Biochemist: What is the target, and where does the binder sit?

Structural biologist: It is an Asp23/Gls24 family envelope stress response protein from an Oscillospiraceae bacterium, possibly just one domain. The site comprises an exposed strand edge, the helix beside it and nearby loops. Every structure and outcome here is computed, and none is measured.

Biochemist: We begin with these sequences.

Target: MNGYYDNDESVGKVKISSDVIASIAENATMEIEGVDSVSTANIGIKGMLTKAKYKKPVKIEINDEMAKIEISIVVDQKARIPDLANAIQLNIKNAIQNMTGLTVLGVDVIIAGISPTNGKQK

Starting 86-residue minibinder: DRERIRAELLEAARERGGGGLTPRNRELLAEVVQAALRDGGGRLRLPFSEDEERDRAERIARSMIDFLADNPEAAREFLRRLRAEQ

The predicted pose of the binder on its target:
């Protein structure tokens, strides 16, 4: 009978890892037409900054149930970057808030490069 | 030196009378930045903005100026095109 005073503090909160949040952000990003990939690699300058292998393309900062997201992408050559970035940012914010209950303070989109058009068909 | 280049780019592109960048200069800026991105000239950081309008367009332009400050060849091309349109 000694454990019956754990009312609200014993509520089983599901612990959502940053990896899960990053997966939500990646999936939301790939839904937007014009995104080639979620990647930190510089496509046009080979060998200059290839040390991006230690950097995840999605960075998540969570303080007091408030999240800041940074996502790095490569876009198609025909992408309109301002419209694309806005669509990605809104879709990520909505997906994370709906699925996790976190408050999203910001979503920064980094355009790491533009993909060459190598005969891909959509 | 990068900070000085950034300030010069902002001043060159800014509307006379202390306003933001003109729509024409924002379009030119975007063209130069996108060409530089195609050539692998760096990374463009775009912070989130919920407002659609002049505030969003100005924030994007400011981010593009920051990109140019780190990319001297692109910065020179932007200035060259600004002058050529006079």
């Amino acid at each position: 009978m000694n454990g019956y005073y754990d009312n609200d503090e014993s509520v089983g909160k599901v612990k959502i890892s940053s990896d899960v949040i990053a997966s939500i952000a990646e999936n939301a990003t790939m839904e937007i037409e014009g995104v080639d990939s979620v990647s930190t690699a510089n496509i046009g300058i080979k060998g200059m900054l290839t040390k991006a292998k230690y950097k995840k393309p999605v960075k998540i900062e969570i303080n007091d149930e408030m999240a800041k997201i940074e996502i790095s992408i490569v876009v198609d050559q025909k992408a309109r970057i301002p419209d694309l970035a806005n669509a990605i940012q809104l879709n990520i914010k909505n997906a994370i808030q709906n699925m996790t209950g976190l408050t999203v303070l910001g979503v920064d989109v980094i355009i790491a490069g533009i993909s060459p058009t190598n005969g891909k068909q959509k | 030196d990068r900070e000085r280049i950034r300030a010069e780019l902002l001043e060159a592109a800014r509307e006379r009378g202390g306003g933001g960048l003109t729509p024409r200069n924002r379009e030119l800026l975007a063209e130069v930045v996108q060409a530089a991105l195609r050539d692998g000239g760096g990374r463009l950081r775009l912070p989130f903005s919920e407002d659609e309008e002049r505030d969003r367009a100005e924030r994007i332009a400011r981010s593009m100026i920051d990109f140019l400050a780190d990319n001297p060849e692109a910065a020179r091309e932007f200035l060259r095109r600004l002058r050529a349109e006079q």

How do they meet?

Structural biologist: Binder residues Leu44, Leu46 and Phe48 pair their backbones with target Ile111, Val109 and Val107, forming a shared sheet. The binder's second and third helices rest against target Ile81, Pro82, Asn86 and Ile114. Each candidate mutates the current lead, initially this design, and is judged against it.

Biochemist: Take E50D. Binder Glu50, in a loop, forms a salt bridge with target Lys93.

Structural biologist: The predicted effect is negative. Asp50 holds no lasting contact, and the binder docks differently. The shorter side chain probably reaches the lysine less easily.

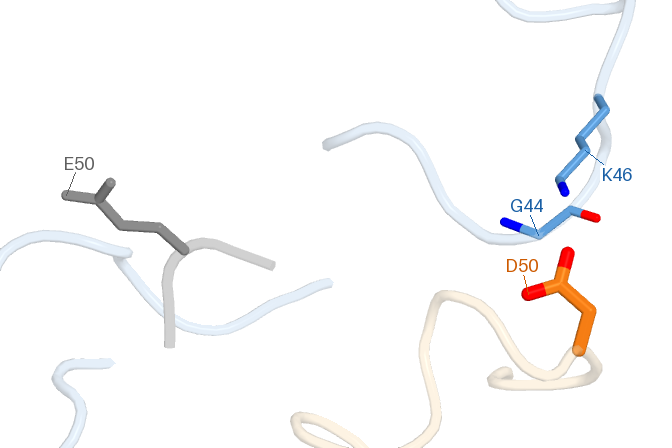
E50D near target Gly44 and Lys46, with the old binder laid onto the new pose (old side chain gray, new orange, target residues blue). In every panel, a dashed line is a polar contact in that particular model; the discussion ignores those that don't recur across predictions.

Biochemist: And R38Q? Arg38, on the second helix, only grazes target Gln77 and Ile114.

Structural biologist: The prediction is essentially unchanged, so the lead stays. Gln38 settles against both residues, but this peripheral contact seems to add little.

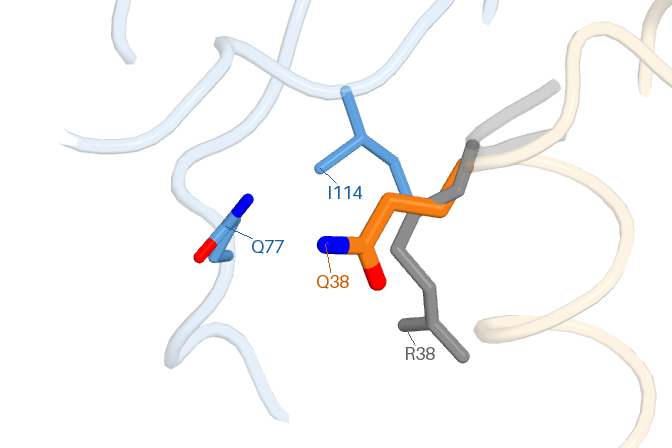
R38Q with target Gln77 and Ile114.

Biochemist: What about F48W? Phe48 pairs with target Val107, and its ring lies against Gln89, Leu90 and Lys93.

Structural biologist: This candidate outperforms in silico and becomes the current lead. Trp48 keeps the pairing and the Gln89 and Lys93 contacts, trades Leu90 for Gly106, and adds a backbone hydrogen bond to target Asp108. Binder Glu50 now pairs with target Leu105, and binder Leu46 meets Ile111. The broader ring probably fills the space between target helix and strand better, helping the sheet extend.

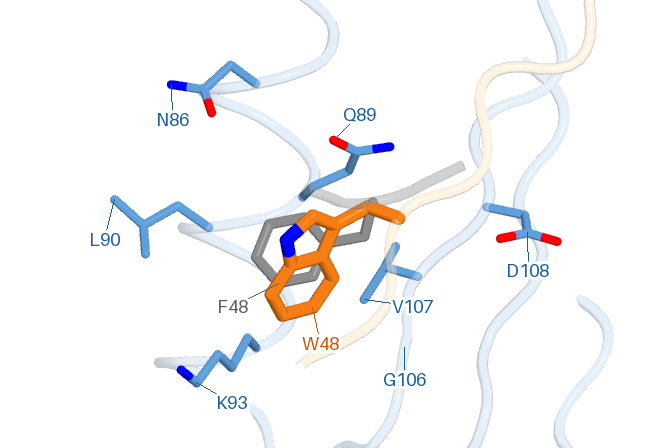
F48W with target Gln89, Leu90, Lys93 and Gly106 to Asp108.

Biochemist: Consider Q34N, G40D, G42P and E50F together. Gln34 touches target Ile81 and Ile114, both loop glycines make glancing contacts, and Glu50 holds target Lys93 and Leu105.

Structural biologist: That is expected to be a much weaker binder. Asn34 scarcely reaches the target, and Phe50 keeps the pairing and leans on Lys93 but cannot form a salt bridge. Replacing the glycines may also strain the loop, though no single cause is isolated.

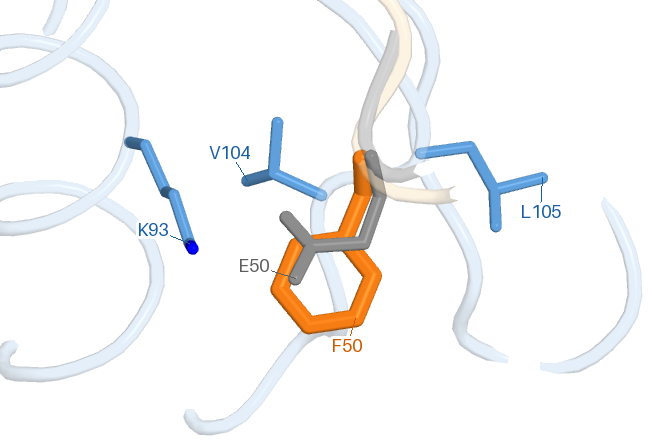
E50F with target Lys93, Val104 and Leu105.

Biochemist: How do L37Q, G42V, R43L and W48V fare? Leu37 covers target Ile111 and Ile114, Gly42 brushes Ala112, Arg43 contacts Thr40, Ile110 and Ala112, and Trp48 lies between the target's helix and strand.

Structural biologist: They underperform badly in silico, with no dependable docking. Losing nonpolar bulk at both 37 and 48 is a plausible cause.

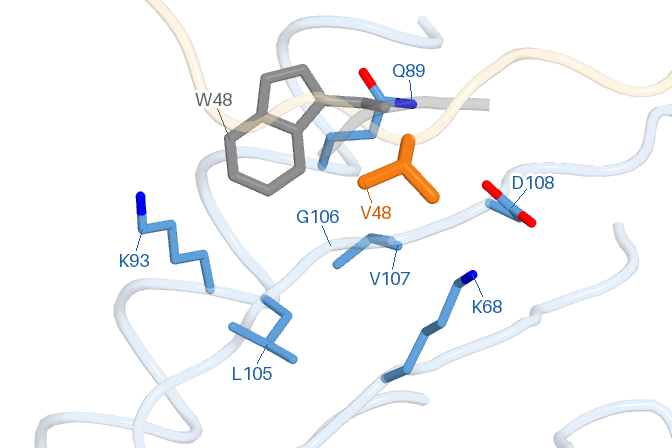
W48V with target Gln89, Lys93 and Leu105 to Asp108.

Biochemist: Then W48S alone, replacing the ring that rests on target Gln89 and Lys93?

Structural biologist: The predicted effect is strongly negative. Ser48 makes no stable contact, the binder shifts, and binder Leu46 loses its hydrogen bond to target Gln89. Serine has the same backbone atoms to offer, so the large side chain apparently holds this strand in place.

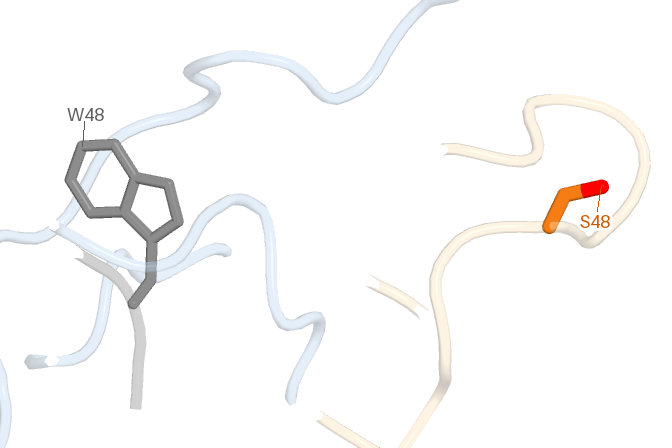
W48S, with the old binder laid onto the new pose.

Biochemist: Now D1S, Q34R, R43E and L46I. Asp1 is off the interface, Gln34 touches target Ile81 and Ile114, and Arg43 contacts Thr40, Ile110 and Ala112. Leu46 pairs with target Val109, hydrogen-bonds to Gln89 and meets Ala85 and Ile111.

Structural biologist: This is expected to be a stronger binder, and all four mutations join Trp48 in the current lead. Arg34 hydrogen-bonds to the backbone of target Asp76, Gln77 and Ala79, and binder Arg59 gains a bond to Gln89. Ile46 keeps its predecessor's contacts except Ile111, Glu43 retains only Ile110, and Ser1 stays free. Arginine's long reach suits loop carbonyls and isoleucine favors strands, but the credit cannot be divided.

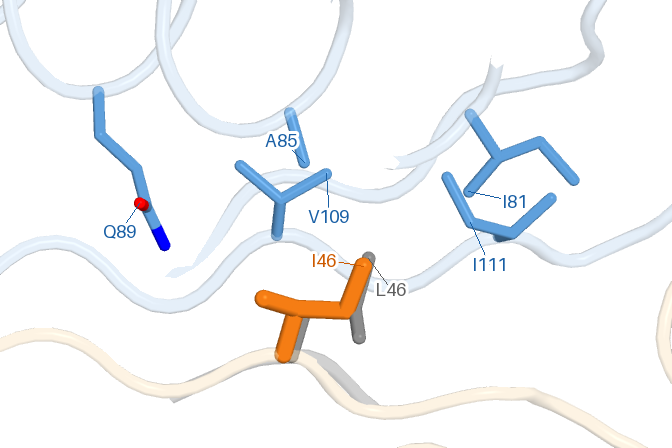
L46I with target Ile81, Ala85, Gln89, Val109 and Ile111.

Biochemist: Suppose R34Q, I46L and W48F restore the starting residues at those loop and strand contacts, alongside R56F. Arg56, on the third helix, forms a salt bridge with target Asp83 and touches Asn86.

Structural biologist: The predicted effect is severely negative, and no trustworthy complex emerges. The restored residues all dock in the starting design, which casts suspicion on Phe56 and its missing charge, although the combination could be responsible.

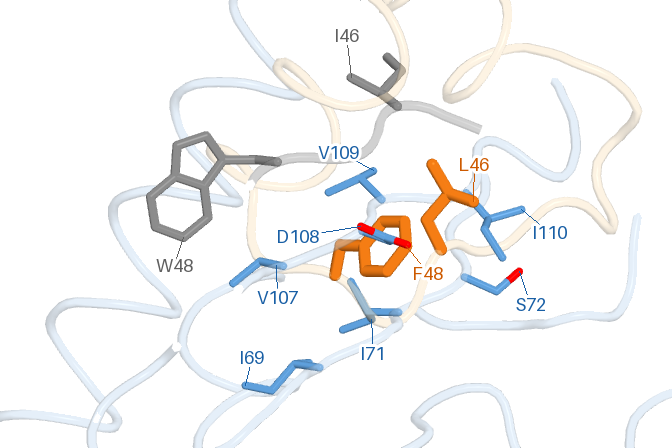
W48F and I46L laid onto the earlier pose, near target Ile69, Ile71 and Val107 to Ile110.

Biochemist: What does M64I do? Met64, also on the third helix, rests on target Pro82.

Structural biologist: It underperforms by a wide margin in silico. Ile64 still touches Pro82, and binder Val33 and Arg56 even gain contacts, so the contacts don't explain it. A rigid, beta-branched side chain may fit this helix less well than flexible methionine.

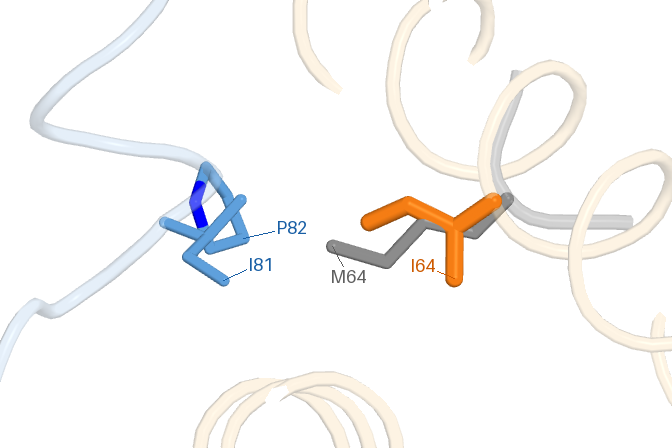
M64I with target Ile81 and Pro82.

Biochemist: How about R34N, E50D, R59N and I60V? Arg34 bonds to the target's loop backbone, Glu50 pairs with Leu105, Arg59 bonds to Gln89, and Ile60 touches Pro82.

Structural biologist: A weaker binder is expected. Asp50 and Val60 preserve their contacts, but Asn34 keeps only target Ile114 and Asn59 lets go. Every side chain is shorter, so lost reach may be the problem.

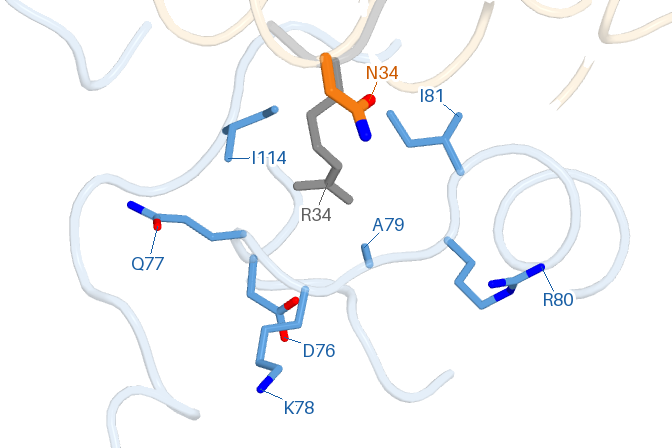
R34N with target Asp76 to Ile81 and Ile114.

Biochemist: And L44N, R45M, P47G and E50K? Leu44 pairs with and covers target Ile111, Arg45 forms salt bridges with Glu70 and Asp108, Pro47 skims the target strand, and Glu50 pairs with Leu105.

Structural biologist: This candidate underperforms heavily in silico and finds no reliable placement. It removes a nonpolar contact and the charge facing the target's acids, while glycine probably loosens the strand. Any of these could contribute.

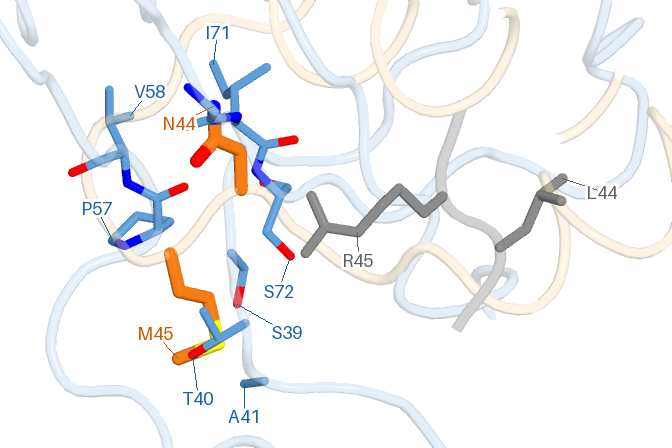
R45M and L44N laid onto the earlier pose, near target Ser39 to Ala41 and Glu70 to Ser72.

Biochemist: Take R34H, R38F, W48I and E50F. Arg34 holds the target loop, Arg38 grazes it, Trp48 spans target Gln89, Lys93 and Gly106, and Glu50 pairs with Leu105.

Structural biologist: Here the predicted effect is negative. His34 keeps a loop hydrogen bond only to Gln77, while Phe38 contacts Gln77 and Ile114. Ile48 retains its backbone bonds but its side chain meets just Gln89. Phe50 spreads over much of the surface tryptophan covered, perhaps compensating in part.

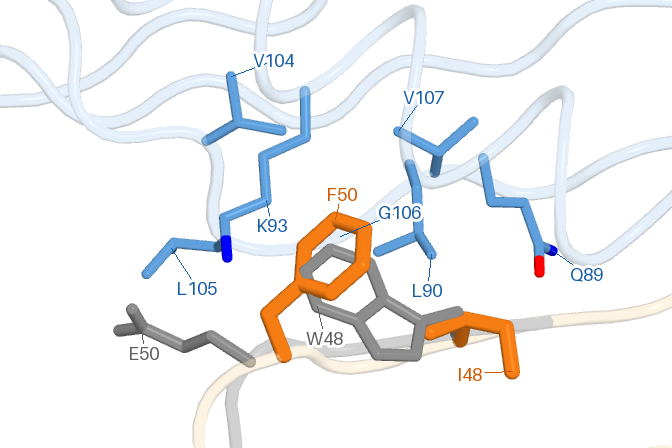
W48I and E50F with target Gln89, Leu90, Lys93 and Val104 to Val107.

Biochemist: What of E52S? Glu52 sits in a binder loop with no persistent target contact.

Structural biologist: It underperforms in silico. Ser52 is also free, but binder Glu50 loses target Leu105 and binder Arg59 loses Gln89, although Arg56 gains a bond to Asn86. The effect looks indirect, possibly through the loop's shape.

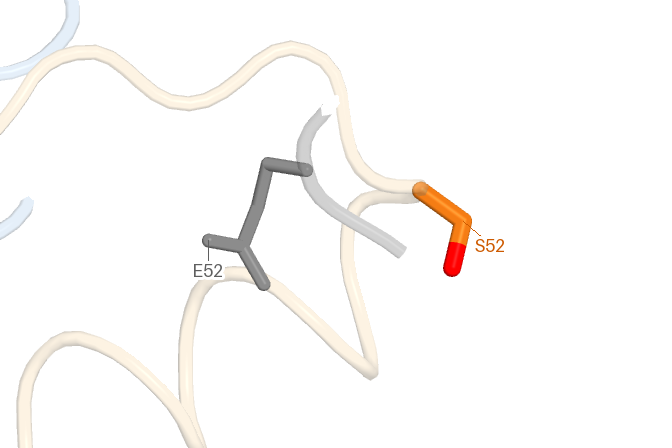
E52S, with the old binder laid onto the new pose.

Biochemist: And E85L? Binder Glu85, on the fourth helix, also lacks a lasting target contact.

Structural biologist: The predicted effect is neutral, and the lead stands. Leu85 likewise stays off the target, presumably too remote to matter.

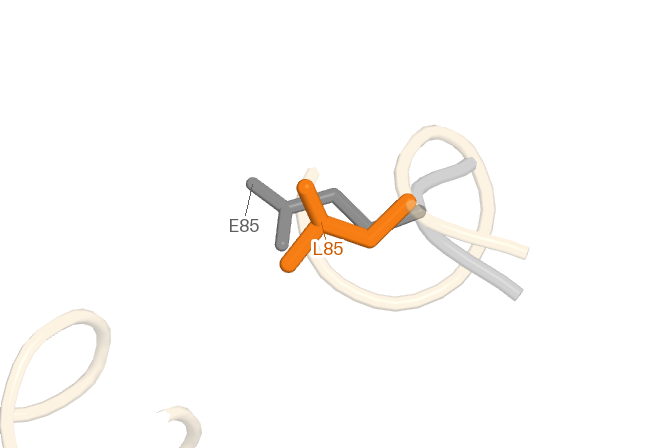
E85L, with no target residue nearby.

Biochemist: What about G42V by itself? Gly42 lightly brushes target Ile111 and Ala112.

Structural biologist: It performs about equally in silico and is not kept. Val42 makes the same faint contacts. The loop seems to have room, so this mutation alone is unlikely to explain the earlier result with L37Q, R43L and W48V.

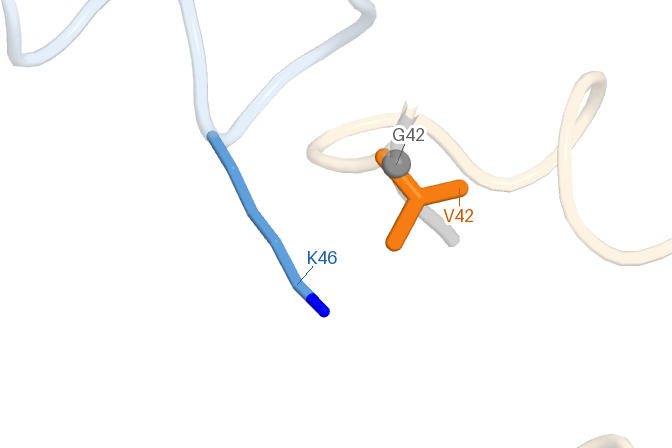
G42V near target Lys46.

Biochemist: Then I46T? Ile46 lies against target Ala85, with backbone bonds to Val109 and Gln89.

Structural biologist: We expect a far weaker binder, with no convincing docked arrangement. Threonine is also beta-branched, but smaller and polar. Since both leucine and isoleucine can dock here, nonpolar bulk appears to matter more than branching.

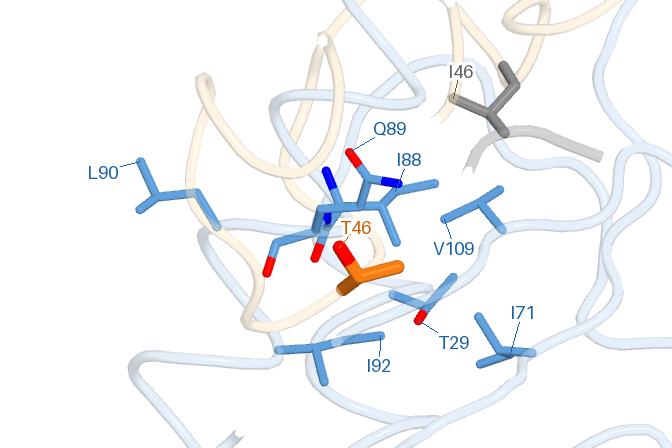
I46T laid onto the earlier pose, near target Ile88 to Leu90 and Val109.

Biochemist: Consider R34Y, G42E, R45Q and S49T. Arg34 bonds to the target loop, Arg45 bridges to target Glu70 and Asp108, and Gly42 and Ser49 make marginal contacts.

Structural biologist: The predicted effect is sharply negative, and the binder's position is uncertain. Losing both arginines is the likeliest reason. Both candidates that replace Arg45 fail to dock reliably, though neither changes it alone.

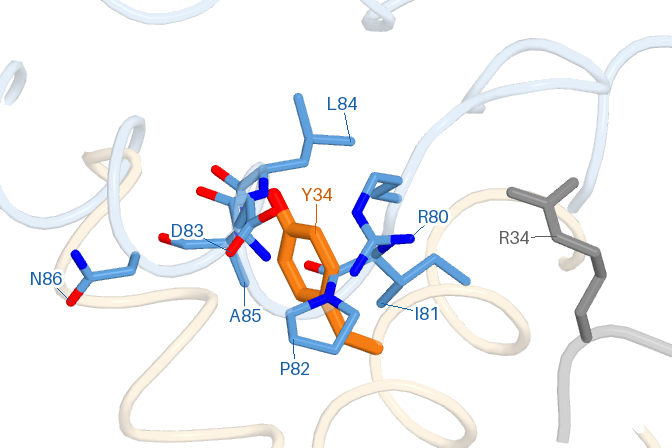
R34Y laid onto the earlier pose, near target Arg80 to Asn86.

Biochemist: How does R59E fare? Arg59 hydrogen-bonds to target Gln89.

Structural biologist: Predicted binding stays about level, so the lead is retained. Glu59 makes no enduring contact, but binder Arg56 now bonds to target Asn86 and Gln89, possibly making up the loss. Arg59 appears dispensable.

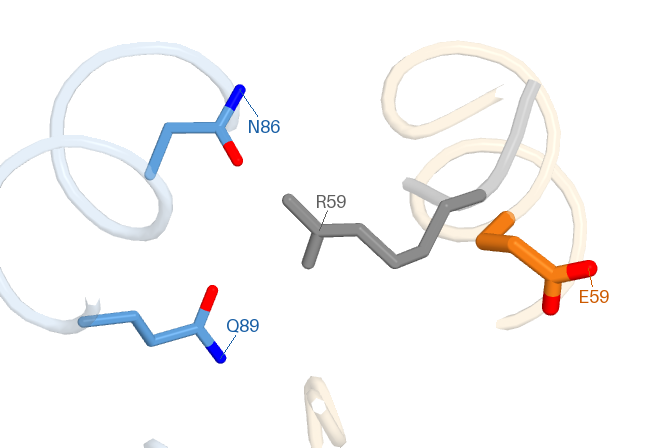
R59E with target Asn86 and Gln89.

Biochemist: And R34D, G42A, L44M and E50D? Arg34 holds the target loop, Gly42 brushes Ala112, Leu44 pairs with Ile111, and Glu50 with Leu105.

Structural biologist: That candidate underperforms in silico. Ala42, Met44 and Asp50 keep the same contacts, but Asp34 loses the loop hydrogen bonds, while binder Arg38 picks one up at target Gln77. A short acid cannot donate to backbone carbonyls, making position 34 the main suspect.

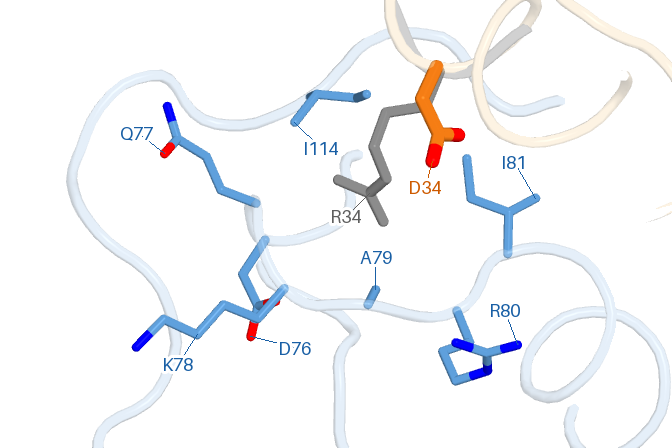
R34D with target Asp76 to Ile81 and Ile114.

Biochemist: Which design is best overall?

Structural biologist: The one carrying F48W plus D1S, Q34R, R43E and L46I. It is expected to be a much stronger binder than the start, and its interface is confidently predicted.

Its sequence: SRERIRAELLEAARERGGGGLTPRNRELLAEVVRAALRDGGGELRIPWSEDEERDRAERIARSMIDFLADNPEAAREFLRRLRAEQ

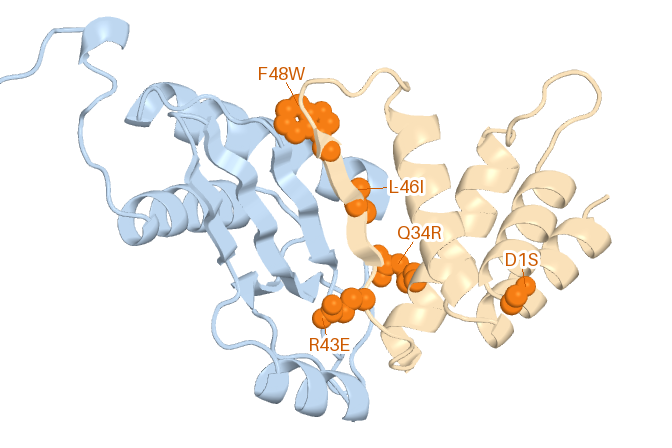
The final complex, with target pale blue, binder pale orange and side chains differing from the start as orange spheres.

Biochemist: So what does this target want?

Structural biologist: The predictions favor a binder strand paired along the target's edge from Leu105 to Ile111. It should carry a large aromatic at 48, with tryptophan preferred, and a bulky aliphatic residue at 46. Single mutations support those choices directly, as they do keeping Met64 against target Pro82 and glutamate at loop positions 50 and 52.

Grouped mutations suggest, less firmly, Arg34 for the target's loop backbone, Arg45 for Glu70 and Asp108, Arg56 for Asp83, and nonpolar residues at 37 and 44 over Ile111. Binder positions 38, 42, 59 and 85 tolerate the single mutations tried. The predictions disfavor small polar residues at 46 or 48, short side chains at 34, isoleucine at 64, and removing the positive charges that face the target's acids.